# Sequential edits to a nanobody against a RusA-like resolvase

## Sequences and site

The target was a RusA-like resolvase, and the sequence shown may be one domain of it. RusA-family enzymes cut Holliday junctions, the four-way DNA structures formed during recombination.

Target sequence: MEHLLTVPMPRPPMSANDQRRMHWAAQAKAKKQVGEAVTKLARQAGLSDLGPSVVSVTWYAPDKRRRDTDSLGPFLKAALDGLVQAGVWPDDHSDYVVETRMAINKLQVRNPRIEIKVIETDARSELA

The binder was a nanobody, numbered here sequentially along the chain shown rather than by an antibody scheme.

Starting binder sequence: EVQLVESGGGLVQAGGSLRLSCVASGITIKDAGLAWYRQPPGNERDWVATITEFFSDEADSVKGRFTVSRDNAKNTLYLQMNSLEPEDTATYYCWDYFRKIWGQGTLVTVSS

This is the structural model for those sequences.
């Protein structure tokens, strides 16, 4: 099962390039803002009590500047906290969030946004 | 049914100001992710500004000149455009991120 949340943020408020220069309080505020936005989106989408999942974050960037994809790390962490707060899983440790993916797409610079895909792994399809 | 209706466009001289409105129906804008886009003549739509309950931002090309805001009581999104330049000439659209619905647009023409 695949679920898509579109976060209406044209850029993460705590990209790795900016976050290393930010004051501690500003970093905490940005993480809280992302977490609360994602919690609201997940609740509006009716996401709760999912099984083990892959979480993929794609930033559709507003320009073609070169960026490290791991600059999305702080955003991803805040987004996972928001999904847990919404009740998607009891916790975001590896039993529930089995894989995370980060990508920056520079081919849609006129339509910047951040998409979060939650891809539920069916335990029946993982025969062990 | 979600519907977005833009208004406030027109002809304005360079250096002038306009305020665009986007009236929403079928949704409560407090709970929506809404944006302004613009389409210059002969070009694709470009992102201008976004506002949600938690966040607002404007494109670098308009930052300091354009301000996005909202009035929840009127269910209306605004774009205040100051220090207008001829390159700001475009049809301006309201966008709903969740329902992927555009308004019909309002034309802004900035003359020298």
């Amino acid at each position: 099962m695949e679920h898509l949340l579109t976060v209406p943020m044209p850029r993460p408020p705590m990209s790795a390039n900016d976050q290393r220069r930010m004051h501690w309080a500003a970093q905490a505020k940005a993480k809280k803002q992302v977490g609360e936005a994602v919690t609201k989106l997940a609740r509006q989408a009716g996401l709760s009590d999912l099984g083990p999942s892959v979480v993929s974050v794609t930033w559709y960037a507003p320009d073609k500047r070169r960026r490290d994809t791991d600059s999305l790390g702080p955003f991803l962490k805040a987004a996972l906290d928001g999904l847990v707060q919404a009740g998607v899983w009891p916790d975001d440790h590896s039993d529930y969030v089995v894989e995370t993916r980060m990508a920056i797409n520079k081919l849609q610079v006129r339509n910047p946004r951040i998409e979060i895909k939650v891809i539920e792994t069916d335990a029946r399809s993982e025969l062990a | 049914e979600v519907q977005l209706v833009e208004s406030g466009g027109g002809l304005v001289q360079a250096g002038g100001s306009l305020r665009l409105s986007c009236v929403a129906s079928g949704i409560t804008i407090k709970d929506a992710g809404l944006a302004w886009y613009r389409q210059p003549p002969g070009n694709e739509r470009d992102w201008v500004a976004t506002i949600t309950e938690f966040f607002s931002d404007e494109a670098d090309s308009v930052k300091g000149r354009f301000t996005v805001s909202r009035d929840n009581a009127k269910n209306t999104l605004y774009l205040q455009m100051n220090s207008l330049e001829p390159e700001d000439t475009a049809t301006y659209y309201c966008w709903d991120y969740f329902r992927k619905i555009w308004g019909q647009g309002t034309l802004v023409t900035v003359s020298s």

Structures and binding effects alike were estimated in silico, from a model's view of the interface; nothing was measured.

The starting binder faced three parts of the target: a proline-rich loop (Pro8, Met9, Pro10), one side of a helix (including Ala37, Lys40 and Leu41) and a second loop (Arg110 to Pro112). Binder framework residues covered the second loop: Tyr37 hydrogen-bonded to Asn111, Asp46 formed a salt bridge with Arg110, and Trp47 lay against Pro10 and Pro112. In CDR2, Thr50, Thr52 and Phe55 met the proline-rich loop, Phe54 reached the helix, Glu53 paired with Lys40, and Asp57 paired with target Arg11. Asp31 in CDR1 also paired with Lys40. In CDR3, Tyr97 touched Pro8 and Phe98 touched Leu41.

Each variant below was compared with the incumbent, the best design up to that point.

## p.Asp57Arg

The first edit reversed the charge at position 57 in CDR2. In the starting binder, Asp57 rested on Pro10 and formed a salt bridge with target Arg11. The variant was predicted to be harmful, and the incumbent stayed as it was. The model settled on no reliable placement for Arg57, so no new contacts can be described. A likely reason is the loss of the attraction between Asp57 and Arg11.

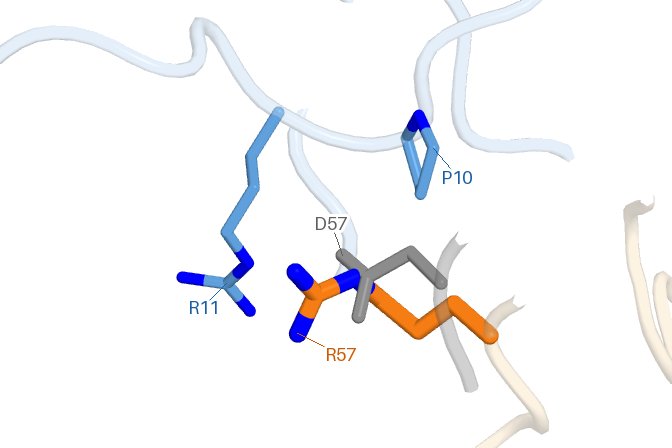
Close-up of p.Asp57Arg near target Pro10 and Arg11, with the old side chain in gray, the new one in orange and the target's residues in blue. Only one of the repeated predictions is pictured each time, with dashes for its possible hydrogen bonds; only those that persist from model to model count as bonds in the text.

## p.Thr52Met/p.Tyr97Leu

This variant changed two loops at once. Thr52 in CDR2 and Tyr97 in CDR3 both sat against Pro8, and both were replaced by flexible, oily side chains. The pair was predicted to be harmful and was not kept. Neither new residue was placed with confidence, so the contacts offer no explanation, and the two edits cannot be judged separately.

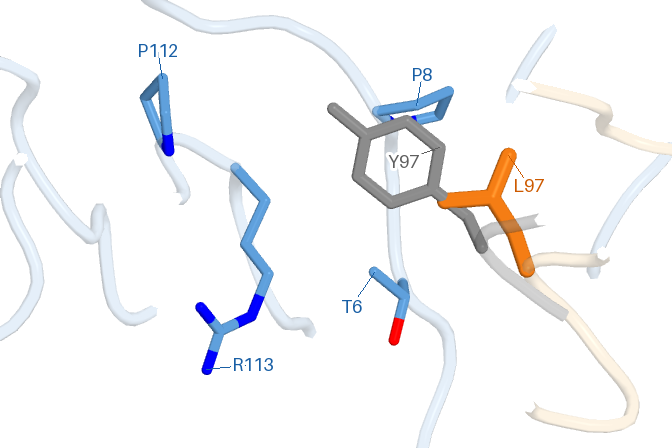
Close-up of p.Tyr97Leu with target Thr6, Pro8, Pro112 and Arg113.

## p.Gly33Ala/p.Phe54Tyr

Gly33 in CDR1 only grazed Pro8, while Phe54 in CDR2 lay across Glu36, Ala37 and Lys40 on the helix. The edits added a methyl group at the first position and a hydroxyl at the second. Together they were predicted to be helpful, and both were carried forward. Ala33 now rested on Pro8. Tyr54 hydrogen-bonded to Glu36, touched Gln33, and made a further hydrogen bond to Gln33 through its backbone. Asp31 exchanged its salt bridge with Lys40 for a backbone hydrogen bond to the same residue. The hydroxyl probably suited this polar stretch of helix, though the pair does not show which edit mattered more.

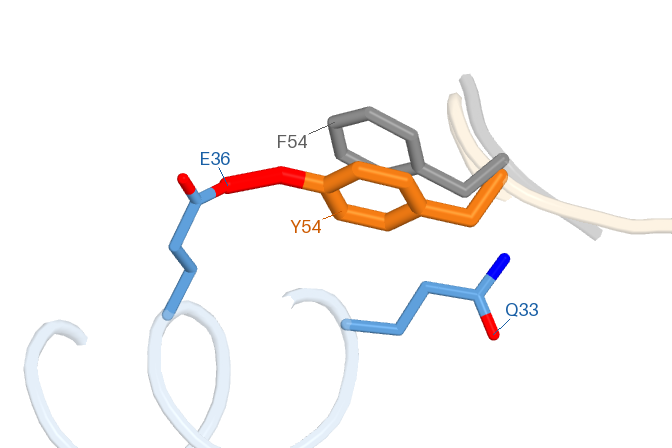
Close-up of p.Phe54Tyr with target Gln33 and Glu36, the old binder laid onto the new pose.

## p.Thr52Phe

Position 52 was edited again, this time alone and to an aromatic residue. In the incumbent, Thr52 made only light contact with Pro8. The variant was predicted to be helpful and became the new incumbent. Phe52 covered Pro8, Met9 and Ala37, bridging the proline-rich loop and the helix. Two contacts disappeared: the Tyr54 backbone hydrogen bond to Gln33, and that of Asp57 with Pro10. The larger nonpolar surface plausibly outweighed them.

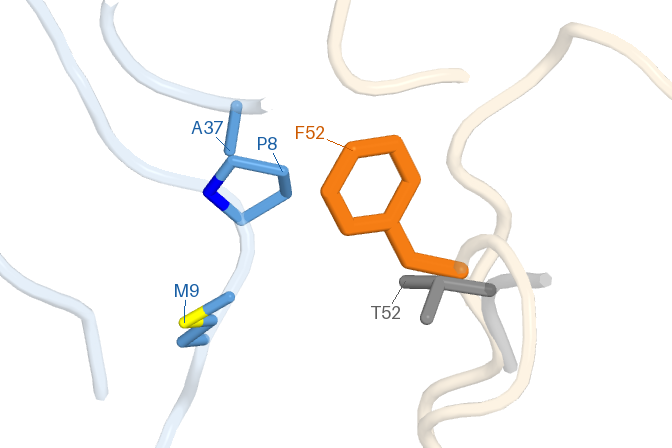
Close-up of p.Thr52Phe with target Pro8, Met9 and Ala37.

## p.Ala33Gly/p.Phe52Ser

One edit returned position 33 to glycine; the other put a small polar residue where Phe52 had covered Pro8, Met9 and Ala37. Ala33 had been resting on Pro8. The variant was predicted to be harmful, and the incumbent kept both of its residues. Ser52 reached only Pro8, and Gly33 merely grazed it. The Asp31 salt bridge with Lys40 returned, but Phe98 lost Leu41. The shrunken nonpolar surface is a reasonable explanation, with the blame shared between two edits.

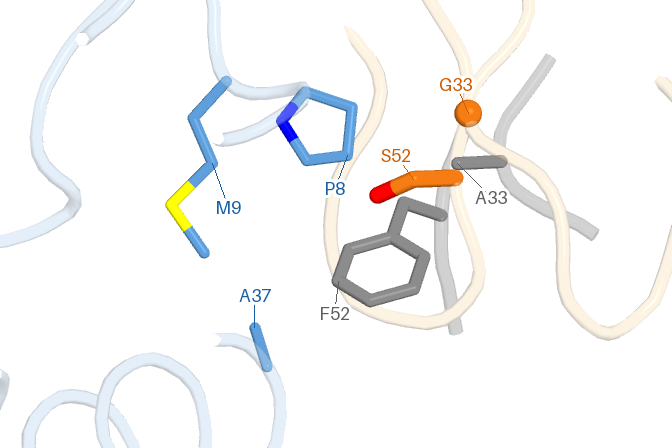
Close-up of p.Phe52Ser and p.Ala33Gly with target Pro8, Met9 and Ala37.

## p.Phe52Met

Here Phe52, still spanning Pro8, Met9 and Ala37, was exchanged for methionine, which is also oily but not aromatic. The edit was predicted to be strongly harmful and was dropped. Met52 kept Pro8 and Ala37 but lost Met9. Elsewhere, Thr50 left Pro10, and the backbone hydrogen bond from Glu58 to Arg11 was gone. Oiliness alone, it seems, did not replace the aromatic ring.

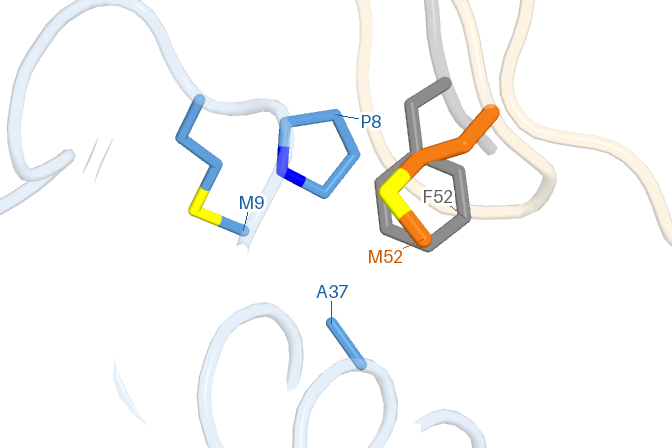
Close-up of p.Phe52Met with target Pro8, Met9 and Ala37.

## p.Phe52Val

The same phenylalanine, with the same three target contacts, was next replaced by valine, a shorter and branched nonpolar residue. This was predicted to be harmful, so Phe52 remained. Val52 touched Pro8 alone. Asp57 regained Pro10 and the Tyr54 backbone again bonded to Gln33, yet neither gain was enough. Valine is probably too small to cover both the loop and the helix.

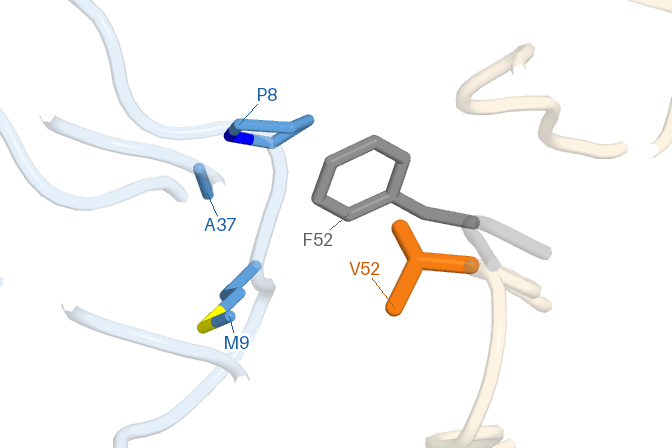
Close-up of p.Phe52Val with target Pro8, Met9 and Ala37.

## p.Phe52Met/p.Ala59Glu

Methionine at 52 was combined with an acidic residue at 59, near the end of CDR2, where Ala59 only brushed Arg11. Phe52 held its usual place over Pro8, Met9 and Ala37. The combination was predicted to be strongly harmful, and neither edit was retained. Neither new side chain had a dependable position in the model. The result matches that of methionine alone, and it leaves open whether an acid at 59 could pair with Arg11.

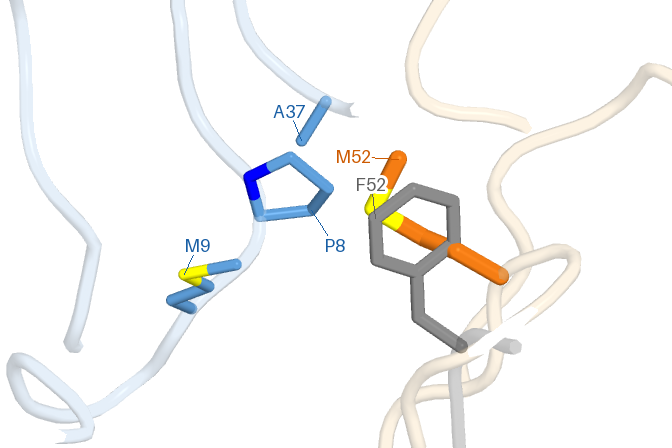
Close-up of p.Phe52Met with target Pro8, Met9 and Ala37.

## p.Asp57Glu

This edit kept the negative charge at 57 but lengthened the side chain. Asp57 was making its salt bridge with Arg11. The variant was predicted to be harmful, and Asp57 stayed. Glu57 preserved the salt bridge and even added contact with Pro10, so its own contacts do not explain the result. The losses lay nearby: Thr50 left Pro10, and the Glu58 backbone no longer bonded to Arg11. The longer side chain may have disturbed its neighbors.

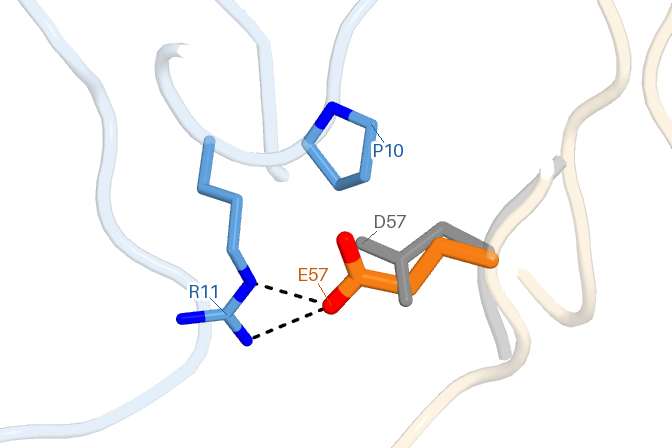
Close-up of p.Asp57Glu with target Pro10 and Arg11.

## p.Phe52Ile/p.Asp57His

Two CDR2 positions changed together. Phe52, against Pro8, Met9 and Ala37, became a branched nonpolar residue, and Asp57, paired with Arg11, became histidine. The prediction was strongly harmful, and the incumbent was unchanged. The model gave no trustworthy position for either new residue. Loss of the aromatic ring and of the negative charge could both have contributed, but this variant cannot separate them.

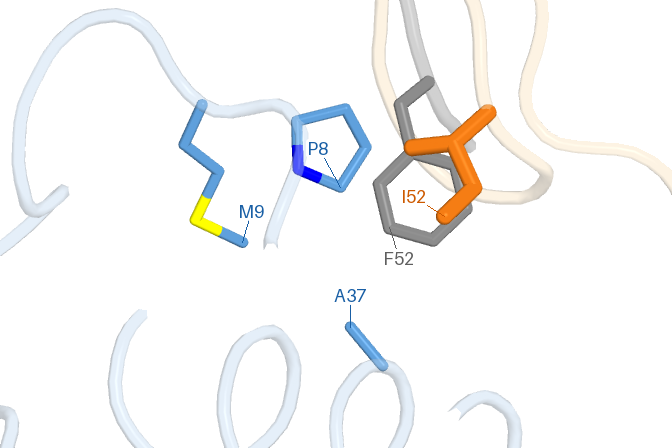
Close-up of p.Phe52Ile with target Pro8, Met9 and Ala37.

## p.Phe98Val

The next edit trimmed a large CDR3 residue. Phe98 touched Pro8, Lys40 and Leu41, and valine took its place. The variant was predicted to be helpful and became the incumbent. Val98 itself only skimmed Leu41 and Gln44. Asp31, however, regained its salt bridge with Lys40 and added a backbone hydrogen bond to Gln44. In exchange, Ala33 left Pro8, Thr50 left Pro10, and Asp57 lost its salt bridge with Arg11. The smaller side chain may have made room for Asp31 to meet the oppositely charged Lys40.

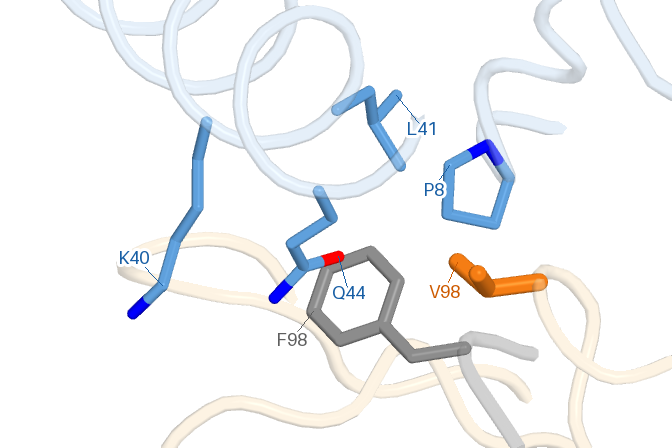
Close-up of p.Phe98Val with target Pro8, Lys40, Leu41 and Gln44.

## p.Phe52Arg

In the new incumbent, Phe52 contacted Pro8, Ala37, Lys40 and Leu41. This edit put a long, positively charged side chain there. It was predicted to be strongly harmful, and Phe52 was kept. Arg52 had no reliable placement. Positive charge beside Lys40, in an otherwise largely nonpolar spot, is a plausible cause.

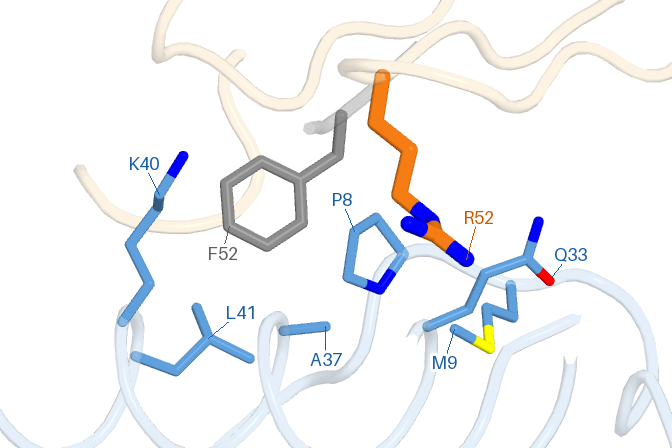
Close-up of p.Phe52Arg with target Pro8, Met9, Gln33, Ala37, Lys40 and Leu41.

## p.Phe52Trp/p.Tyr54Leu

A larger aromatic residue replaced Phe52, which lay over Pro8, Ala37, Lys40 and Leu41. Beside it, leucine replaced Tyr54, by now only skimming Gln33 and Glu36. The pair was predicted to be harmful and was not adopted. Trp52 touched Val7, Pro8, Met9, Ala37 and Leu41, and Leu54 sat on Gln33. Asp31 lost its backbone hydrogen bond to Gln44, and Phe55 moved from Pro10 to Pro13. More contact at position 52 therefore did not bring a better prediction, perhaps because tryptophan's bulk shifted the surroundings.

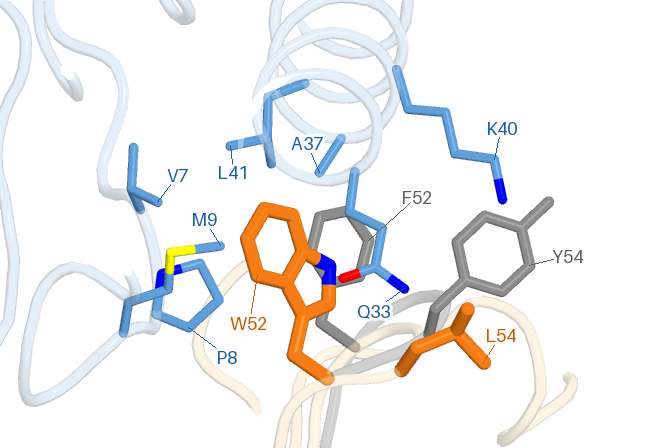
Close-up of p.Phe52Trp and p.Tyr54Leu with target Val7, Pro8, Met9, Gln33, Ala37, Lys40 and Leu41.

## p.Phe55Gly/p.Tyr97Pro

Both edits removed an aromatic side chain facing the proline-rich segment. Phe55 in CDR2 covered Met9 and Pro10, and Tyr97 in CDR3 covered Thr6 and Pro8. The variant was predicted to be strongly harmful and was set aside. Gly55 had no lasting target contact, Pro97 kept only Pro8, and the whole binder shifted in the model. Phe52 lost Pro8 as well. Missing aromatic surface probably explains much of this, though the two positions cannot be ranked.

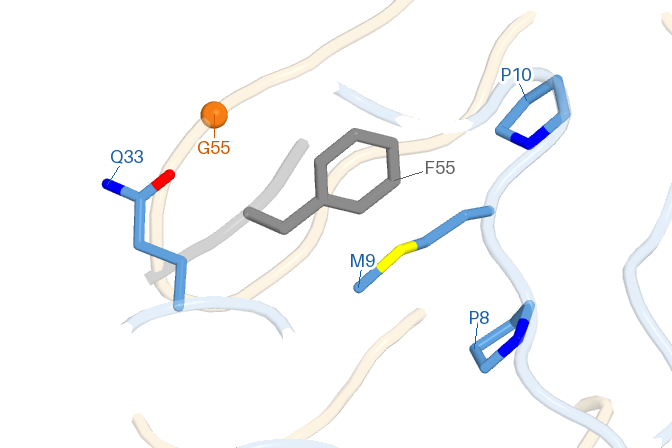
Close-up of p.Phe55Gly with target Pro8, Met9, Pro10 and Gln33.

## p.Tyr97Ser

Tyr97, against Thr6 and Pro8, was then edited alone, to serine. The change was predicted to be strongly harmful, and the tyrosine stayed. Ser97 just grazed Pro8. Ala33 returned to Pro8 and Asp57 recovered its salt bridge with Arg11, but neither compensated. Serine keeps a hydroxyl but lacks the ring, so the aromatic surface was probably what counted.

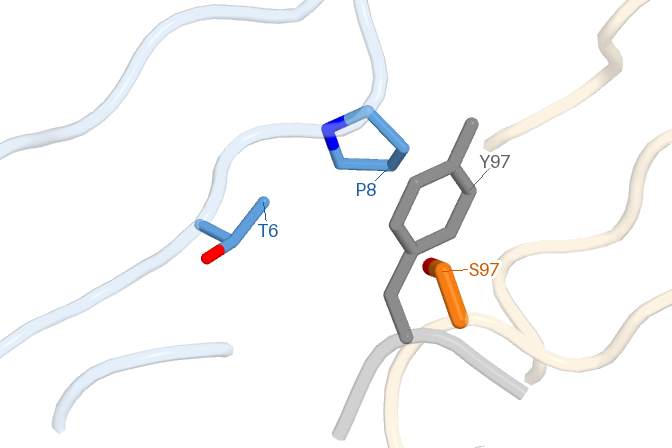
Close-up of p.Tyr97Ser with target Thr6 and Pro8.

## p.Tyr54Lys/p.Phe55Leu

Neighboring CDR2 residues changed here. Tyr54 lightly touched Gln33 and Glu36, and Phe55 rested on Met9 and Pro10. The variant was predicted to be strongly harmful, leaving the incumbent in place. Lys54 found no stable partner, despite Glu36 being close to the old side chain. Leu55 held Met9 and reached Gln33 but gave up Pro10. Leucine's lack of an aromatic ring may have mattered, although the lysine edit clouds that reading.

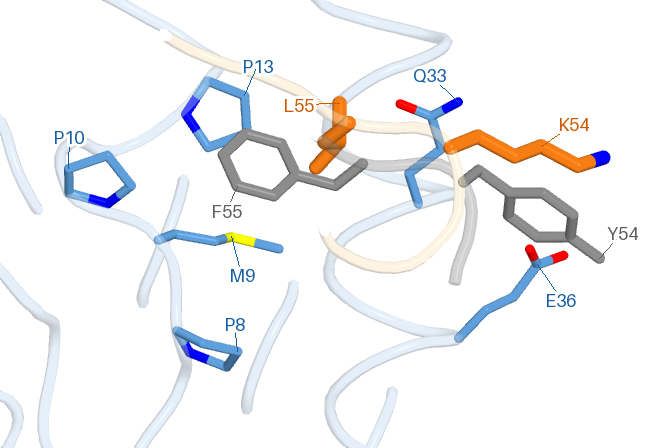
Close-up of p.Phe55Leu and p.Tyr54Lys with target Pro8, Met9, Pro10, Pro13, Gln33 and Glu36.

## p.Thr50Val/p.Asp57Arg

Arginine at 57 was tried again, now with valine at 50. Thr50 lay against Pro8 and Asp57 against Pro10; in this incumbent, Asp57 no longer paired with Arg11. The pair was predicted to be helpful, and both edits were carried forward. Val50 and Arg57 kept the same proline contacts, while Val98 settled more firmly on Gln44 and Ala45. With no salt bridge left to break, arginine may have cost less than before, and valine offers Pro8 a less polar surface. The separate contributions are unknown.

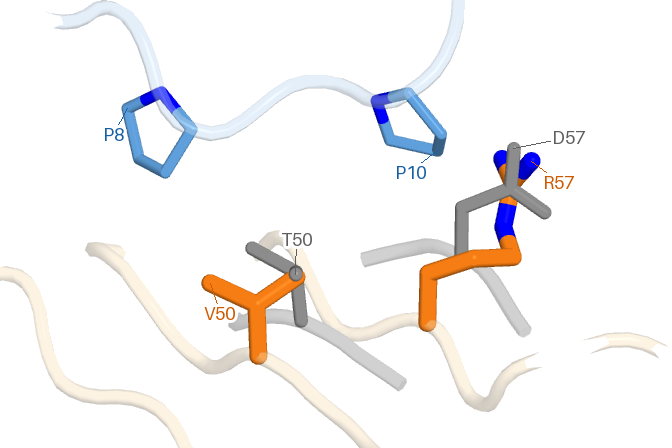
Close-up of p.Asp57Arg and p.Thr50Val with target Pro8 and Pro10.

## The resulting design

The last variant was the best of the series and was predicted to be strongly helpful relative to the starting binder. It carried p.Gly33Ala/p.Thr50Val/p.Thr52Phe/p.Phe54Tyr/p.Asp57Arg/p.Phe98Val.

Final binder sequence: EVQLVESGGGLVQAGGSLRLSCVASGITIKDAALAWYRQPPGNERDWVAVIFEYFSREADSVKGRFTVSRDNAKNTLYLQMNSLEPEDTATYYCWDYVRKIWGQGTLVTVSS

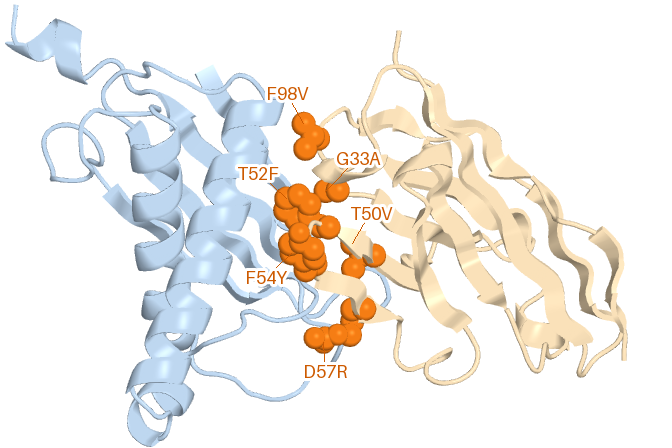
The whole final complex, with the target in pale blue, the binder in pale orange and the side chains that differ from the start shown as orange spheres.

## What this target wants from a binder

The predictions favored aromatic side chains over the proline-rich segment. Position 52 was the best tested: phenylalanine, joining Pro8 to the helix, was preferred to threonine, methionine and valine in single edits. Arginine there was strongly disfavored. Serine, isoleucine and tryptophan also fared worse, but only alongside other edits. Tyrosine at 97 was favored over serine for covering Thr6 and Pro8. Phenylalanine at 55, on Met9 and Pro10, looked valuable too, though it was only ever changed in pairs.

Near Lys40, an acidic residue suited the site. Asp31 and Glu53 both paired with it in the final model, although neither was edited. A small nonpolar residue at 98 was preferred to phenylalanine. Tyrosine at 54 arrived in a helpful pair, but its later contacts were light, so its own value is uncertain.

Position 57 depended on context. Arginine was disfavored while Asp57 paired with Arg11, and accepted alongside Val50 once that pairing had gone. Glutamate did worse than aspartate even with its salt bridge intact, so charge alone is a poor guide.

The framework residues Tyr37, Asp46 and Trp47 held Arg110 to Pro112 in both the first and final models, and Lys100 in CDR3 hydrogen-bonded to the backbone of Leu4 in the final one. None was tested, so keeping them is the cautious choice. The predictions advise against losing the aromatic ring at 52 or 97, against positive charge at 52, and against judging an edit by its number of contacts alone.